# Replacements in a minibinder against a YlbF family regulator

The target is a YlbF family regulator from Phascolarctobacterium.

Target sequence: MNVYDCANELAKALKESHEFKKLQEARVVLKKDAQAEELANDFIKLSSEIELAKYQKQEVDKEKEEKLQKLSSLLSLNPTAMEYLHAFMRFQMMMADITKTINDVVKEAVGE

Starting binder: SNPQLEFLLTLLSIALAIIRILEKSGETEKAKALKAEMQRYIRRNQRYFSPGEKELRKILDFFAREVQ

Every structure and outcome here is computed, and none comes from a binding measurement.

## 1. F63→N

Binder F63, in helix 3, rests against target E51. What does F63→N do?

The modelled interaction gets weaker, and the starting binder remains the current lead. The mutant cannot be placed reliably on the target. Asparagine probably covers less of E51 than the broad ring does.

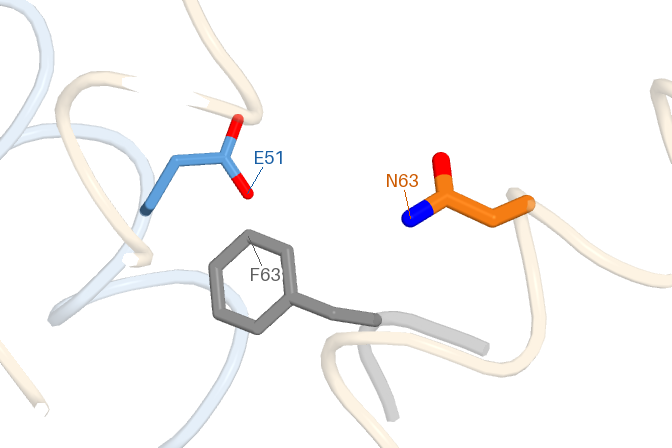
F63→N, overlaid on the starting pose near target E51, with the old side chain gray, the new orange and the target blue. Throughout, dashed lines are the polar contacts of just the one model drawn; the discussion ignores those that don't recur across predictions.

## 2. Q4→S and I14→Y

In binder helix 1, Q4 grazes target N103, while I14 meets target I44 and F88. How do Q4→S and I14→Y fare?

Together they weaken the modelled interaction and leave the binder's position uncertain. Tyrosine may be too bulky or polar for this hydrophobic patch, though the pair does not separate the two effects.

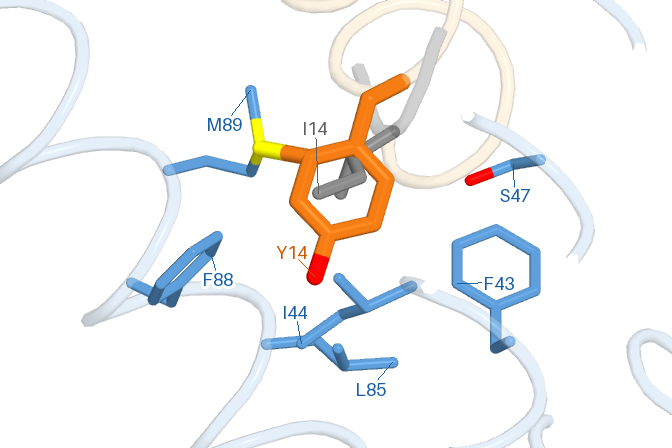
I14→Y among target F43, I44, S47, L85, F88 and M89.

## 3. L11→G

Binder L11, in helix 1, lies against target M89, Q92 and M93. What follows from L11→G?

The modelled interaction gets much stronger, and this mutant becomes the current lead. Glycine only brushes those residues, but binder Q4 gains contact with target T99 and K100, and binder F7 with T99. Binder Y41, Y48 and E53 lose some packing. Removing the side chain plausibly lets helix 1 settle more comfortably, outweighing glycine's usual cost to a helix.

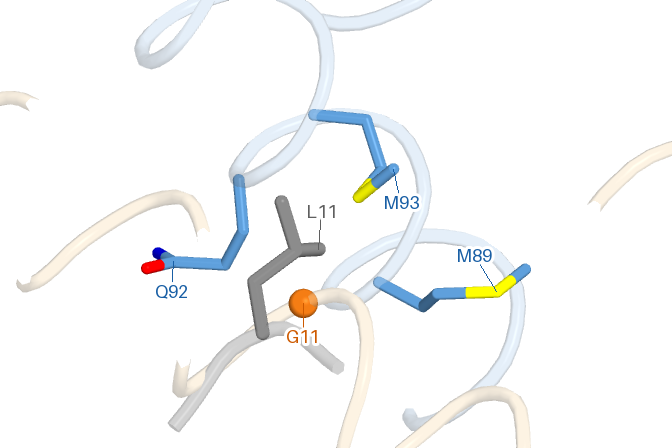
L11→G facing target M89, Q92 and M93.

## 4. E37→L

Binder E37, in helix 2, forms a salt bridge with target R90. What happens with E37→L?

The modelled interaction holds about steady, so the current lead stays. Leucine lies along R90, while binder L12 loses target M93. Nonpolar contact with the arginine's carbon chain may compensate for the missing charge pair.

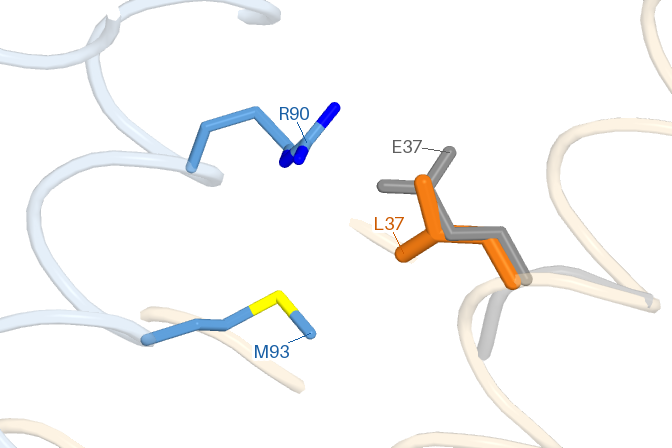
E37→L beside target R90 and M93.

## 5. L8→I and I18→L

In binder helix 1, L8 touches target A96, and I18 touches target L85 and H86. What comes of L8→I with I18→L?

Little changes in the modelled interaction, and the pair is set aside. I8 keeps A96, while L18 keeps its partners and adds target M82. Both replacements preserve size and hydrophobicity, which probably explains the tolerance.

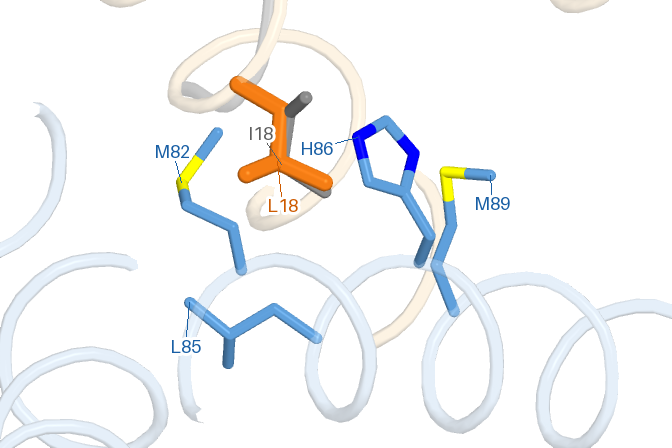
I18→L near target M82, L85, H86 and M89.

## 6. L56→A and E66→R

In binder helix 3, L56 contacts target K100, and E66 sits near the like-charged target E51. What do L56→A and E66→R do?

They leave the modelled interaction about level and are not kept. A56 has no lasting target contact. R66 forms a salt bridge with E51 but approaches the target's positive K54, so gains and costs may cancel.

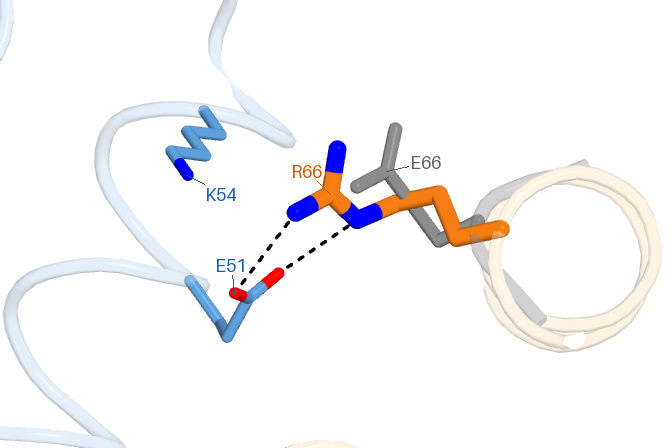
E66→R with target E51 and K54.

## 7. L16→P and F62→Y

Binder L16, in helix 1, skims target E51, and F62, in helix 3, leans on target K54 and Y55. How does L16→P with F62→Y compare?

The modelled interaction is weaker, and the current lead stands. P16 still skims E51, while Y62 keeps the ring's contacts and hydrogen-bonds to E51. However, binder I14 loses target I44 and M89, and binder A15 loses M89. Proline may distort helix 1, although its effect is not isolated.

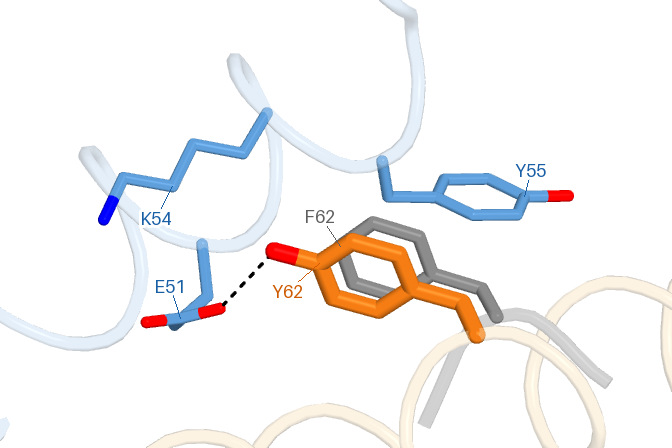
F62→Y beside target E51, K54 and Y55.

## 8. L16→F

Binder L16 has only that glancing contact with target E51. What does L16→F do alone?

It weakens the modelled interaction and is dropped. The ring finds no stable partner on the target. Binder M38 gains target M93, but binder Y41 loses its hydrogen bond to the M93 backbone, and binder E55 loses packing with target Y55. Position 16 may help arrange the binder's own helices, a role leucine could fill better than phenylalanine or proline.

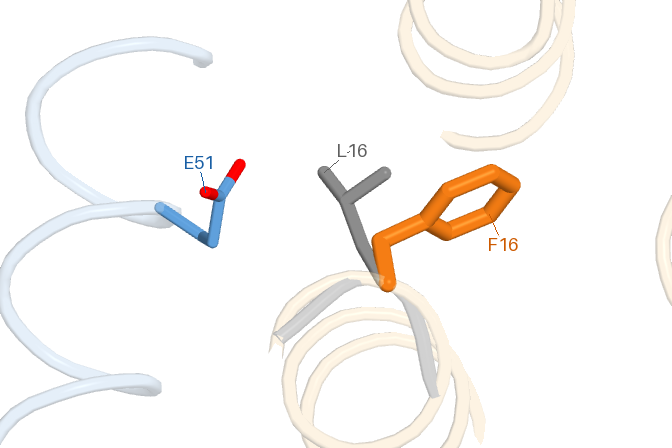
L16→F with target E51.

## 9. Q4→M

Binder Q4 now lies against target T99 and K100. What is the effect of Q4→M?

The modelled interaction is essentially unchanged, so glutamine stays. Methionine keeps both contacts and adds target A96, while binder L12 loses target M93. Extra hydrophobic surface seems to offer little here.

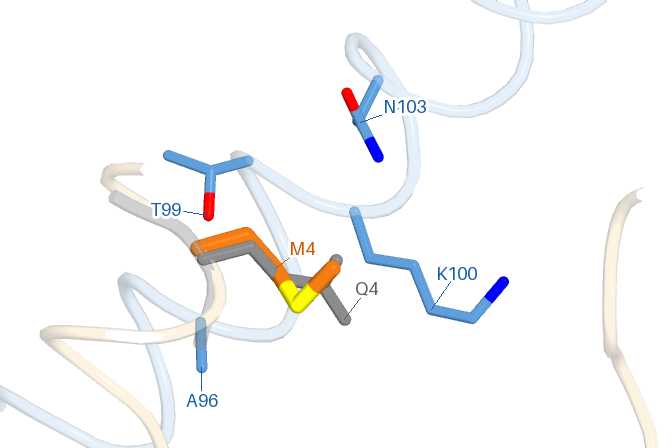
Q4→M near target A96, T99, K100 and N103.

## 10. A15→Q and Y48→K

Binder A15, in helix 1, touches target M89, and Y48, in helix 2, has a backbone hydrogen bond with target K100. What follows from A15→Q and Y48→K?

The modelled interaction stays much the same, and neither is retained. Q15 still meets M89, while K48 hardly reaches K100. Binder Y41, R44 and F63 lose links to target M93, D97 and E51, respectively. The contacts do not explain why these losses cost so little.

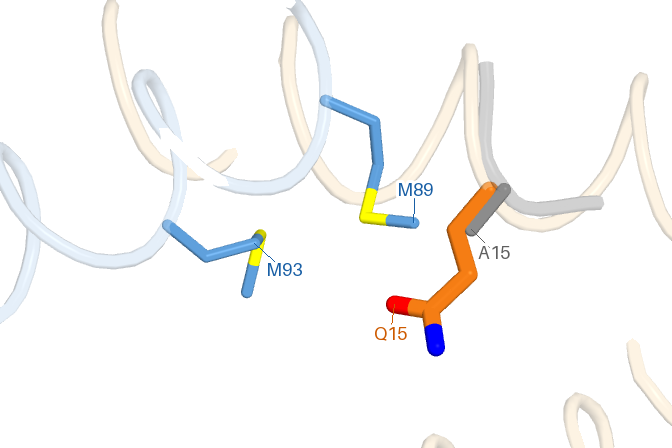
A15→Q beside target M89 and M93.

## 11. K58→I

Binder K58, in helix 3, lies against target Y55. How does K58→I fare?

The modelled interaction gets weaker, so lysine stays. Isoleucine still touches Y55. Elsewhere, binder M38 gains target M93, and the salt bridge from binder R44 to target D97 disappears. A flexible lysine may suit this helical site better than a side chain branched near the backbone.

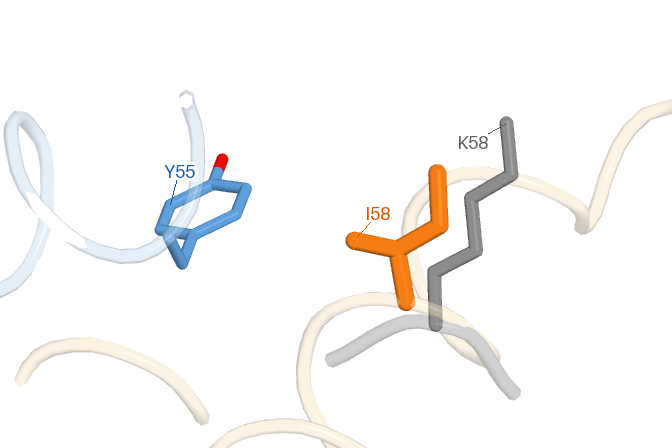
K58→I against target Y55.

## 12. L34→T and E53→W

Binder L34, in helix 2, contacts target M89. Binder E53, in a loop, forms a salt bridge with target K100 near the target's acidic D104. What do L34→T and E53→W bring?

No appreciable change appears in the modelled interaction, and the current lead stays. T34 touches target H86 instead. W53 spreads over target K100, N103, D104 and K107, hydrogen-bonding to D104. These and other added contacts may merely offset the lost salt bridge and leucine packing.

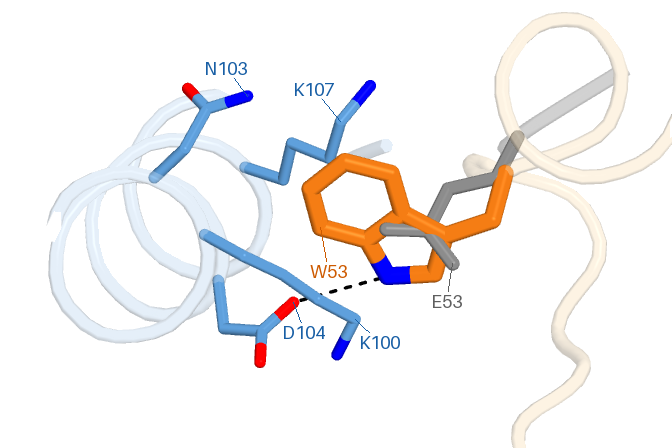
E53→W with target K100, N103, D104 and K107.

## 13. P3→S and A15→V

In binder helix 1, P3 brushes target T99 and A15 meets target M89. What happens with P3→S and A15→V?

The modelled interaction becomes much weaker, and both are discarded. Each new residue keeps the old contact, so the contacts offer no explanation. Since the larger glutamine is tolerated at position 15 in mutant 10, valine's branching is a likelier culprit than its size, but P3→S may contribute.

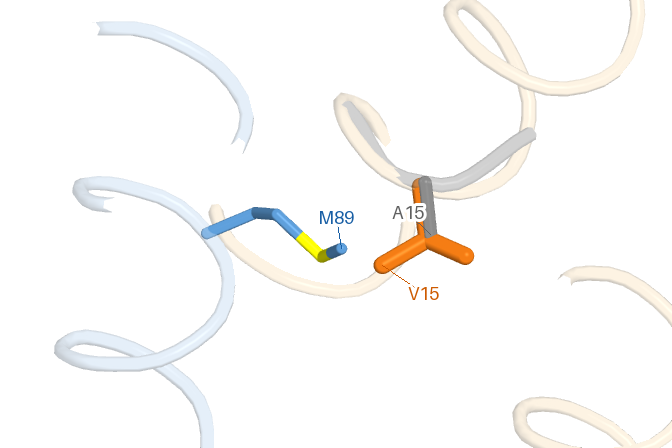
A15→V facing target M89.

## 14. L9→F and L22→H

In binder helix 1, L9 touches target L52, while L22 has no persistent target contact. What results from L9→F and L22→H?

The modelled interaction gets stronger, and both enter the current lead. F9 spans target E51, L52 and Y55, while H22 lightly touches target M82 and H86. The phenylalanine's wider coverage is a plausible reason, though neither replacement is tested alone.

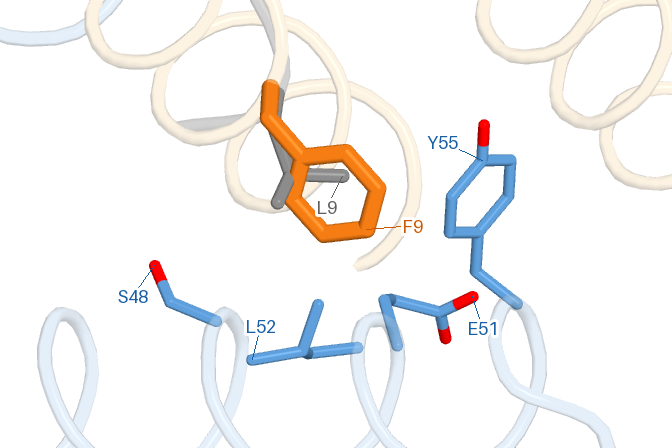
L9→F among target S48, E51, L52 and Y55.

## 15. Q4→S

Binder Q4 contacts target T99 and K100 and now hydrogen-bonds to target N103. What does Q4→S do by itself?

The modelled interaction barely moves, so Q4 remains. Serine keeps T99 and K100 and hydrogen-bonds to the backbone of target A96, perhaps balancing losses at binder L8, Y41 and E55. This tolerance points toward I14→Y as the problem in mutant 2, although the surrounding sequence differs.

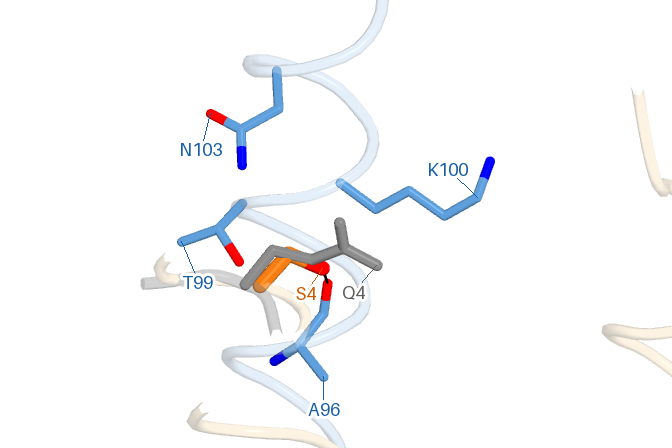
Q4→S near target A96, T99, K100 and N103.

## 16. I18→L and F49→A

Binder I18 meets target L85 and H86, while binder F49, in a loop, has no regular target partner. How do I18→L and F49→A fare?

They strengthen the modelled interaction and join the current lead. L18 adds target M82, A49 grazes target K100, and binder H22 settles against H86. Because I18→L brings no clear gain in mutant 5, the benefit may come from trimming the loop residue or from combining L18 with H22.

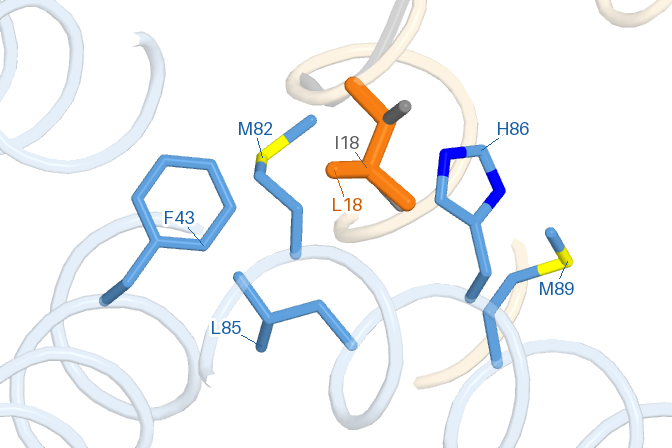
I18→L among target F43, M82, L85, H86 and M89.

## 17. A17→L and N45→S

Binder A17, in helix 1, touches target F43, and N45, in helix 2, skims target D97 and K100. What comes of A17→L and N45→S?

The modelled interaction remains comparable, and the current lead stands. L17 adds target S47 and L68, but S45 has no lasting contact and binder F63 loses target E51. The gains and losses may balance.

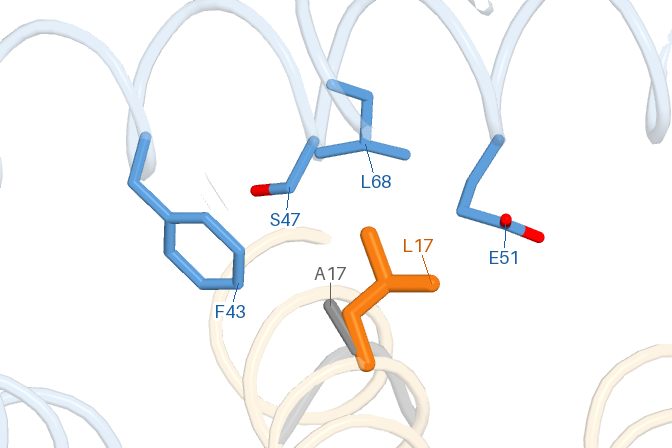
A17→L with target F43, S47, E51 and L68.

## The resulting binder and the target's preferences

Mutant 16 ranks best overall, carrying L9→F, L11→G, I18→L, L22→H and F49→A. Its modelled interaction is much stronger than the starting binder's.

Final binder: SNPQLEFLFTGLSIALALIRIHEKSGETEKAKALKAEMQRYIRRNQRYASPGEKELRKILDFFAREVQ

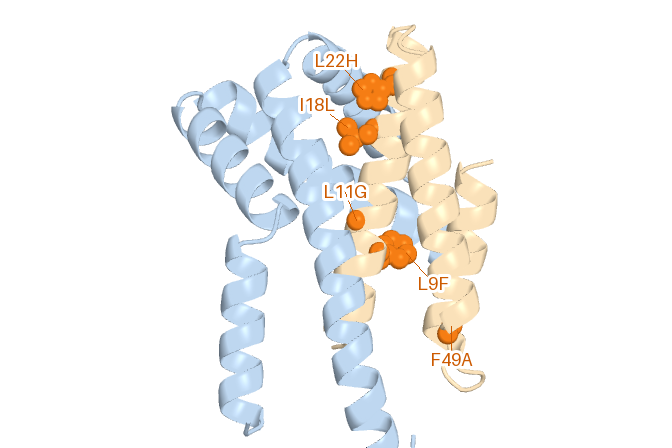
The final complex, with the target pale blue, the binder pale orange and side chains that differ from the start as orange spheres.

The predictions favor a largely hydrophobic face on binder helix 1, with glycine in place of leucine at position 11, opposite target M89, Q92 and M93. Around it, they favor binder I14 against target I44 and F88, and A15 against target M89. Aromatic F9 near target Y55, L18 and H22 near target H86, and a small loop residue at 49 also feature, each supported only as part of a pair.

In binder helix 3, the predictions favor flexible K58 against target Y55 and aromatic F63 against target E51. Binder E37, R44 and E53 form salt bridges with target R90, D97 and K100, respectively, although mutants lacking each bridge can fare about as well.

The predictions disfavor binder F16, I58 and N63 and, less certainly because they come in pairs, Y14, V15 and P16. Added contacts alone often leave the modelled interaction unchanged, which suggests that the fit of helix 1 matters more.